Designing a minibinder against thioredoxin

A tryptophan sits just ahead of the two active-site cysteines of thioredoxin, offering a broad aromatic face to any partner. Our target is a thioredoxin from Bacillota, and our binder is a helical miniprotein of 88 residues. All structures and binding changes here are computed predictions, not laboratory measurements.

The target sequence: MSDKITYLTDENFESVLSGAKAAVVDFYADWCGPCMSMVSLYDQLAEEYDGKVVFCKVNTDEQKRLAIKNKVMSIPCFMFYKDGSMAERHDGTMSEVDFKKKLDAIL

The starting binder: SEGEEEEEEEEEEEIDEEYWDVKQKMSREVQRRVEKGELSEKKADELEKIAQKYRIKFFELADKGMTKRQFRKLMDELKREFKKALSQ

Folding the sequences together gives this model.
């Protein structure tokens, strides 16, 4: 439960991501066990990378159009943005080491 | 005309939202039955593969401009195949 996480909707998706030099977006659902297994790590990384990477979340049950428009195939899905453009996407869970590698690549 | 563009956009939104609702409902049902011991992991895998197949088909058709008729046919096929696998 980090206060460093920005929740995205249809209304703020483009402006938040275009305004950030580096961002990561977690597409999730509350019923999704693998998504929930990533919460602690995501919160930890949001604190660790505060001021460097904007950490965002999209609740796919509340933001169905965002999920479809971004072609989210499965959840969790992590999208990494650099300078307002998607640099990489990752479907599924990932280790802290791999997550940090991807975060460092968009700095 | 502007009215035609609005109608096509509304139709596309309806298709997207309905697909997502069907997809999530099926995923939730499979998960619920597994948690209750009503489905084996093997059967759950089979059902997830069916869901994945139709997810791929949905996005392929959507990229080409899917009609409501094509969408209904796709959903009917998904539901039929899902029910058949669930009953075995």
């Amino acid at each position: 439960m980090s206060d460093k996480i920005t929740y995205l909707t249809d209304e703020n998706f483009e402006s938040v991501l275009s305004g950030a030099k580096a961002a990561v977006v977690d597409f999730y659902a509350d019923w999704c066990g693998p998504c929930m297994s990533m919460v602690s790590l995501y919160d930890q990384l949001a604190e660790e990378y505060d001021g460097k990477v904007v950490f965002c979340k999209v609740n796919t049950d509340e933001q169905k159009r965002l999920a479809i428009k971004n072609k989210v195939m499965s959840i969790p899905c992590f999208m990494f943005y650099k300078d307002g453009s998607m640099a990489e996407r990752h479907d599924g869970t990932m280790s802290e080491v791999d997550f940090k590698k991807k975060l460092d690549a968009i700095l | 005309s502007e009215g035609e563009e609005e109608e096509e956009e509304e139709e596309e939104e309806e298709i997207d939202e309905e697909y997502w609702d069907v997809k999530q409902k099926m995923s939730r049902e499979v998960q619920r039955r597994v948690e209750k011991g009503e489905l084996s992991e093997k059967k759950a895998d089979e059902l997830e593969k069916i869901a994945q197949k139709y997810r791929i088909k949905f996005f392929e058709l959507a990229d080409k401009g899917m009609t409501k008729r094509q969408f209904r046919k796709l959903m009917d096929e998904l539901k039929r195949e899902f029910k058949k696998a669930l009953s075995q």

Mutations are always in the binder, and each mutant is compared with the baseline, the best design so far. The first baseline is the starting binder, which cannot be placed reliably on the target.

The first mutant, D21W/D63E, changes an aspartate in each of helices 1 and 2, neither with known contacts. In this variant, predicted recognition of the target is poorer than in the baseline. Its placement is also uncertain, so no contact explains the loss.

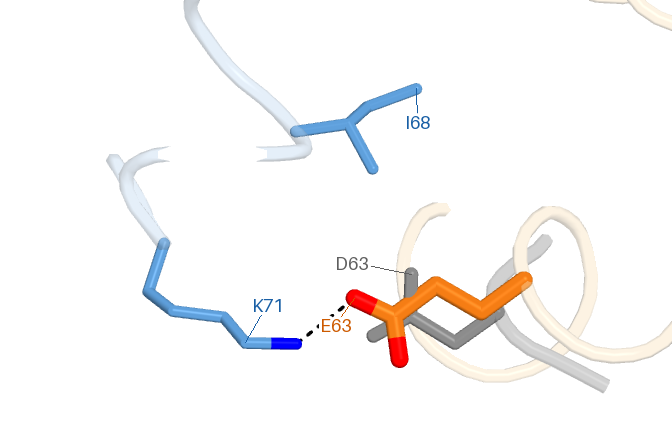
D63E near target I68 and K71, with the old binder laid onto the new pose, the old side chain gray, the new one orange and target residues blue. Dashes in these pictures mark polar contacts in a single prediction; the text counts only contacts that most of the models share.

F59A/D63T removes an aromatic ring and a negative charge from helix 2, again at positions without assigned partners. It is expected to weaken binding. No dependable pose emerges to show why.

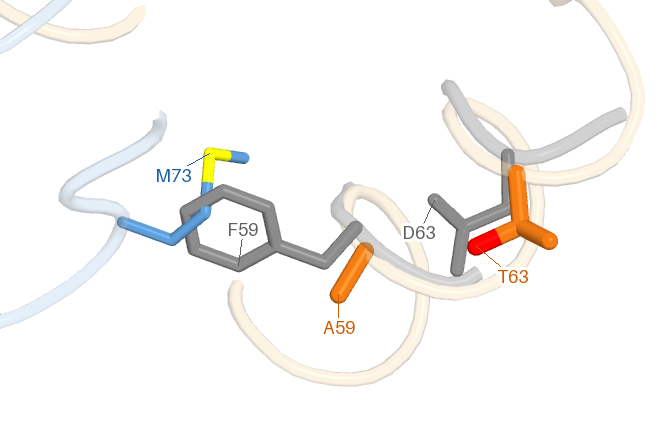
F59A/D63T and target M73, with the old binder laid onto the new pose.

D16E/D21L lengthens one helix 1 aspartate and makes another hydrophobic. When introduced into this binder, the pair impairs modelled binding. The docking stays unresolved, and so does the cause.

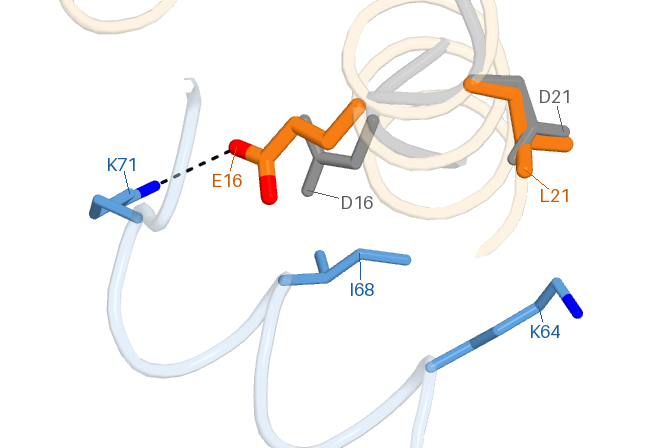
D16E/D21L with target K64, I68 and K71, the old binder superposed on the new pose.

W20E/R55L trades a helix 1 tryptophan for an acid and a helix 2 arginine for leucine. The thing to know about this pair is that it weakens the predicted interaction. We have no trustworthy contacts before or after, and cannot separate the two mutations.

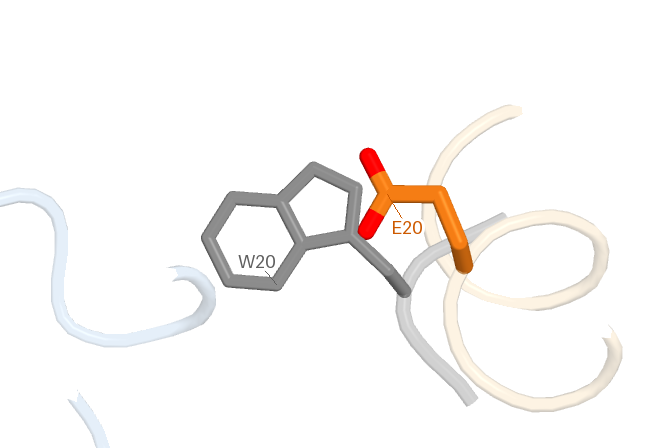
W20E, with the old binder laid onto the new pose and no target residue near enough to draw.

D21E keeps the charge at this helix 1 position and adds one methylene. There is reason to expect that it makes binding weaker. The pose is still too uncertain to interpret, and the starting binder remains the baseline.

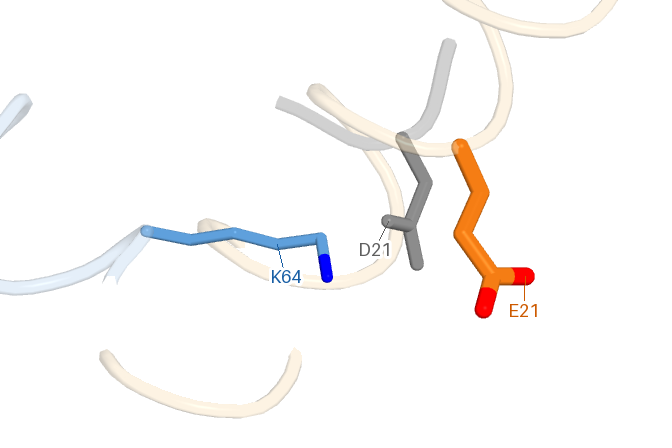
D21E beside target K64.

E13R reverses the charge of a helix 1 glutamate with no assigned partner. Assessed by computation, the mutant outperforms the baseline and replaces it. The binder now has a credible pose, with R13 lying against target R65. Like charges repel, so this contact hardly explains the gain. One possibility is that arginine tempers the strong negative charge at the beginning of helix 1.

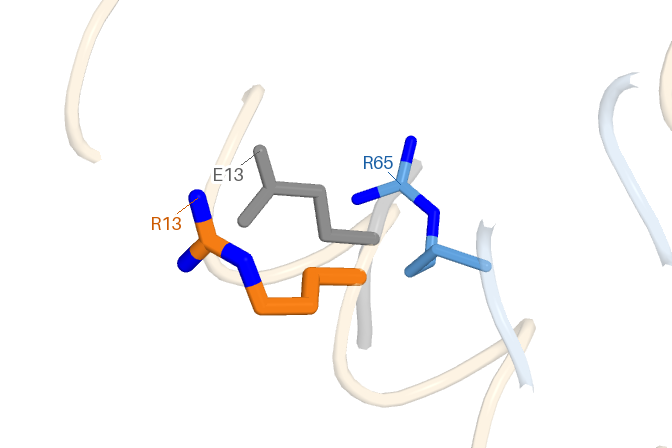
E13R beside target R65.

R13I replaces that arginine, the neighbour of target R65, with a branched hydrocarbon. Predicted recognition is poorer than in the baseline, and the pose becomes uncertain again. Relieving the repulsion is evidently not enough. Arginine may support this acidic helix better than either isoleucine or glutamate.

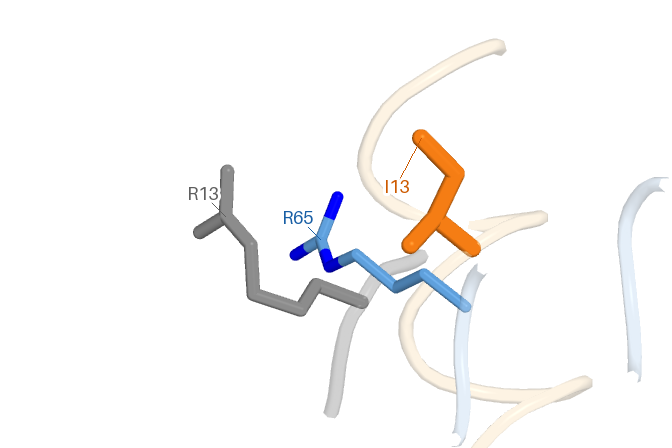
R13I beside target R65.

D16A/K23W alters two helix 1 residues: D16 forms a salt bridge with target R65 and touches I68, while K23 only grazes target M73 and S74. The pair is expected to weaken binding. No reliable pose remains, and either the missing salt bridge or the added bulk could be responsible.

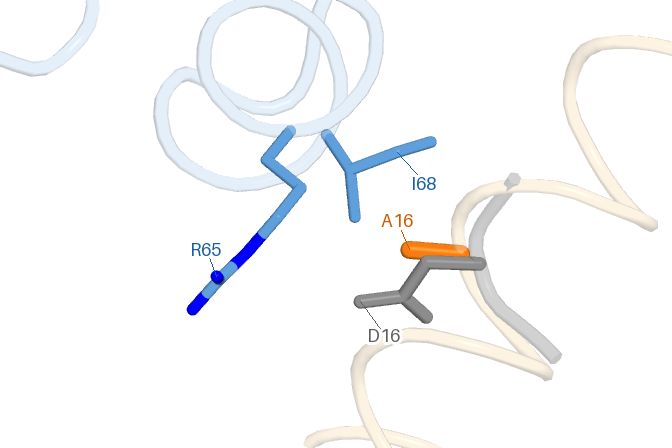
D16A with target R65 and I68.

R13E/R28V removes two helix 1 arginines, the first against target R65 and the second against target W31, the active-site tryptophan. Introduced together, they impair modelled binding and leave the placement unclear. Restoring the original glutamate may simply undo the earlier gain, although valine could contribute.

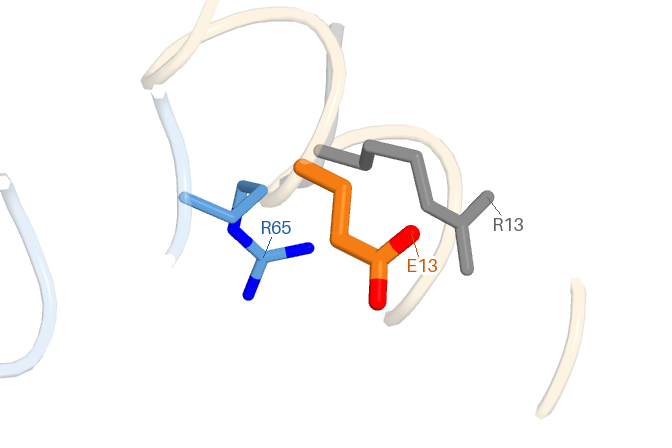
R13E near target R65, with the mutant laid onto the earlier design's pose.

D16N/S27A neutralizes the aspartate paired with target R65 and trims a helix 1 serine resting on target W31. The point to note is that it weakens the predicted interaction. The binder loses its defined position. Both mutants lacking the charge at position 16 fare worse, which suggests that the salt bridge matters, but neither isolates it.

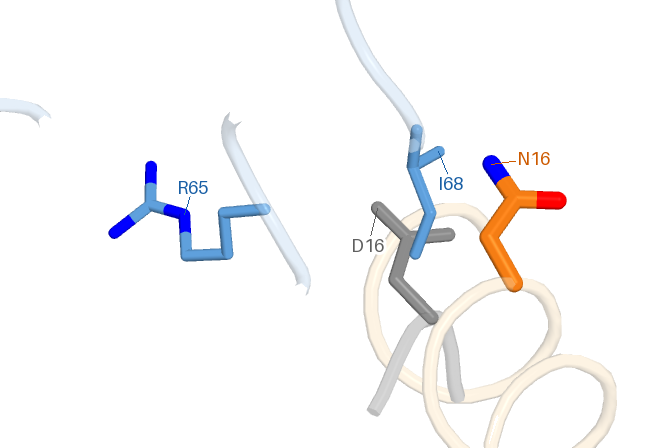
D16N with target R65 and I68.

D21E/S27F lengthens the aspartate that forms a salt bridge with target K64 and puts a ring in place of the serine beside target W31. We have reason to expect weaker binding. No new contacts can be trusted. Phenylalanine may crowd the tryptophan, but recall that D21E alone is already unfavorable in the starting binder.

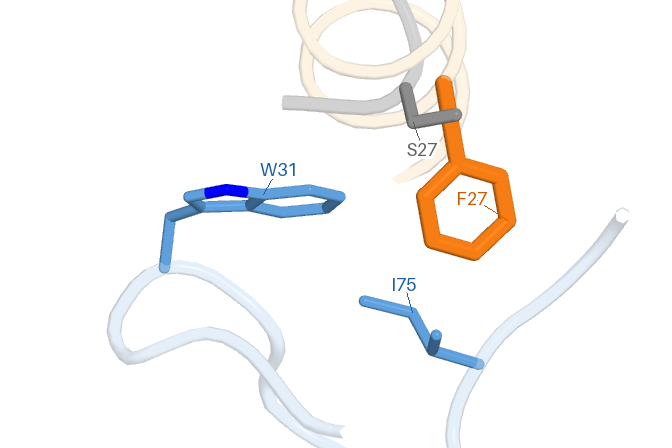
S27F with target W31 and I75.

E17W/D21N removes two helix 1 acids that lie against target K64, with D21 supplying the salt bridge. On computational assessment, the mutant underperforms the baseline by a wide margin. It has no settled pose, plausibly because the lysine loses its acidic partners, though the bulky tryptophan may also interfere.

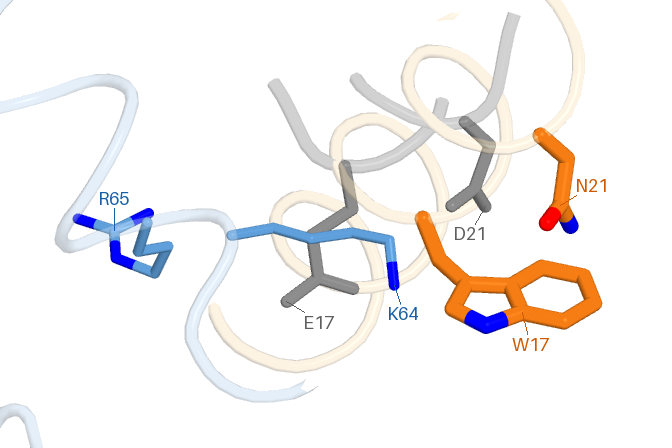
E17W/D21N with target K64 and R65.

W20F shrinks a helix 1 residue that nestles among target T60, K64, A67, I68 and V72 and hydrogen-bonds to the T60 backbone. In this variant, computed recognition is poorer than in the baseline, and the docking is no longer dependable. Phenylalanine has less surface and lacks the indole NH, so it probably cannot take over both jobs.

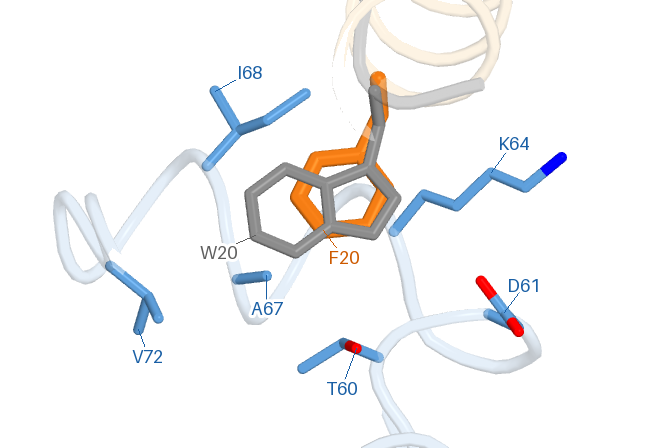
W20F among target T60, D61, K64, A67, I68 and V72.

S27A/F59Y takes a hydroxyl from the serine against target W31 and adds one to the helix 2 phenylalanine that contacts target I68, K71 and M73. It is expected to improve binding, and both mutations join E13R in the baseline. A27 only brushes W31, while Y59 keeps the ring's contacts and gains a hydrogen bond to the target V72 backbone. That bond is an attractive explanation, but alanine also favors helices, and the credit cannot be divided.

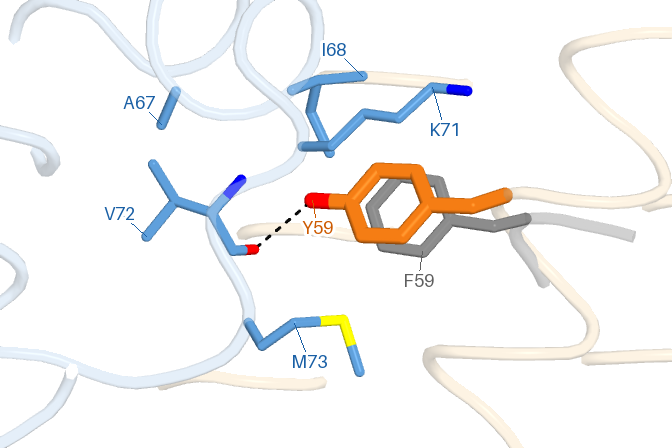
F59Y among target A67, I68, K71, V72 and M73.

D21Q/Q24N neutralizes the salt-bridge partner of target K64 and shortens a helix 1 glutamine lying on target W31. When introduced into this binder, the pair severely impairs predicted binding. No convincing pose survives. This is another large loss involving the charge at position 21, although the shorter reach of N24 may share the blame.

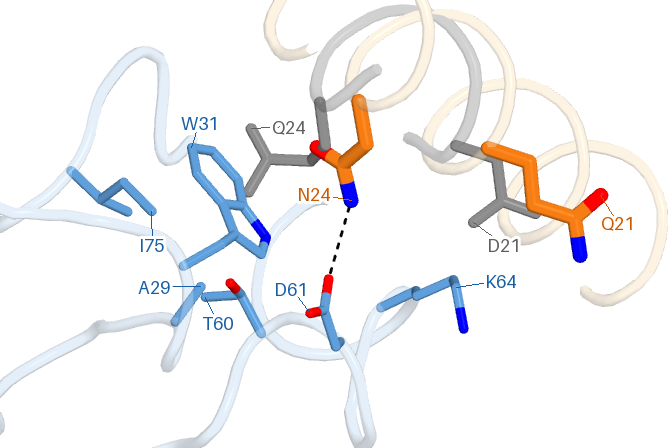
D21Q/Q24N with target A29, W31, T60, D61, K64 and I75.

W20F now comes up in the baseline carrying A27 and Y59, where the tryptophan still bonds to the target T60 backbone and touches the same neighbours. What to remember is that it weakens the modelled interaction. This time the pose is readable: F20 retains target K64, A67 and I68 but loses T60 and V72.

Other contacts shift too. Binder E12 and D16 give up their salt bridges to target R65, and binder Y19 leaves target I68. Binder E17 picks up R65, and binder Q24 hydrogen-bonds to target T60 and D61. These gains apparently cannot make up for the anchoring that the indole provides.

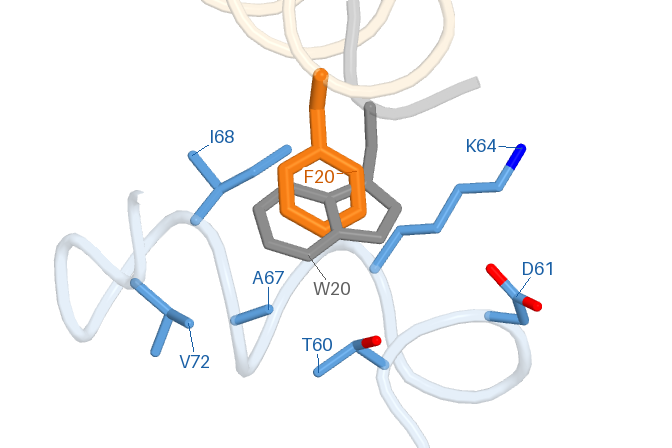
W20F with target T60, D61, K64, A67, I68 and V72.

K23V/Y59Q changes two residues that hydrogen-bond to the target backbone in this baseline, K23 at M73 and Y59 at V72. The tyrosine also leans on target I68, K71 and M73. There is reason to expect much weaker binding. The mutant cannot be placed with confidence, perhaps because valine has no side-chain donor and glutamine cannot supply an aromatic face.

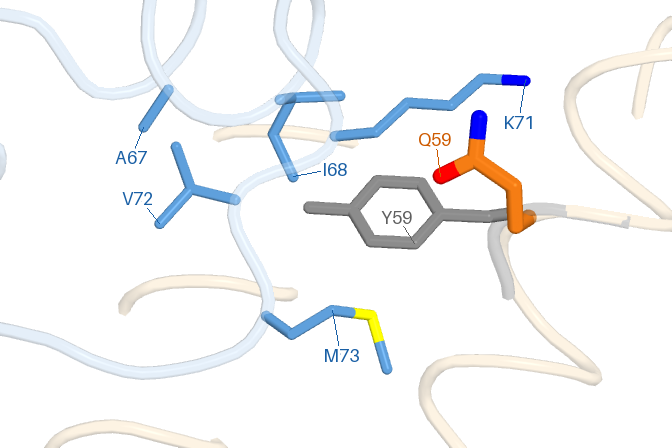
Y59Q with target A67, I68, K71, V72 and M73, the mutant laid onto the earlier design's pose.

Q52K/R55I changes two helix 2 residues at target M73: Q52 makes glancing contact, while R55 lies against it and hydrogen-bonds to its backbone. Assessed by computation, the mutant far outperforms the baseline and takes its place. K52 and I55 both pack against M73, and binder K23 now does too. The arginine's hydrogen bond is gone, as are the contacts of binder E12, Y19 and Y59 with target R65, I68 and M73, respectively. Surrounding the methionine with isoleucine and the hydrocarbon stems of lysines probably outweighs these losses, though neither mutation is tested alone.

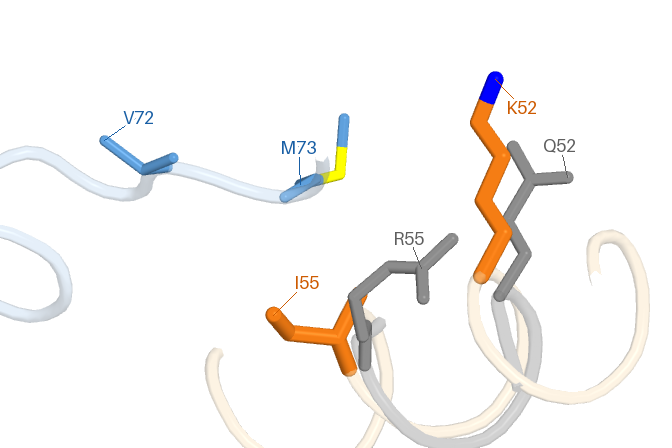
Q52K/R55I with target V72 and M73.

The best design overall is therefore E13R/S27A/Q52K/R55I/F59Y. It has a confidently modelled interface and is predicted to bind far better than the starting binder.

Its sequence: SEGEEEEEEEEEREIDEEYWDVKQKMAREVQRRVEKGELSEKKADELEKIAKKYIIKFYELADKGMTKRQFRKLMDELKREFKKALSQ

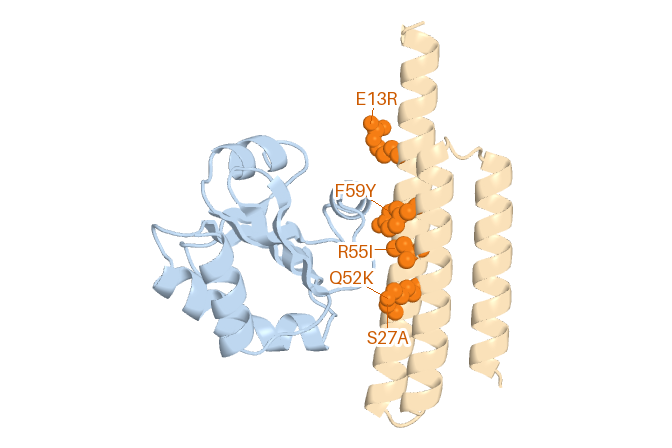
The whole final complex, with the target pale blue, the binder pale orange and the side chains that differ from the start as orange spheres.

What does this target want from a binder? The predictions favor aromatic residues that both pack and hydrogen-bond to the target backbone: tryptophan at binder position 20, reaching T60, and tyrosine at 59, reaching V72. The evidence is firmest for tryptophan, whose replacement alone is unfavorable in two backgrounds. Both rings, along with binder F58, cover target I68. Around target M73, the predictions favor side chains with ample aliphatic surface, here K23, K52 and I55.

They also favor acids facing the target's basic residues, with binder D16 at R65, E17 and D21 at K64, and D63 at K71. Position 13 is the exception, where arginine does better than glutamate or isoleucine despite the nearby positive charge. Target W31 is met by a small alanine at binder position 27 together with Q24 and R28, while binder Q31 hydrogen-bonds to the backbone of target W31 and G33.

The predictions argue against shrinking W20, neutralizing D16 or D21, stripping the ring from position 59, and putting large aromatics at 17, 23 or 27. Apart from the first, these cautions come from double mutants, so they are best treated as working hypotheses.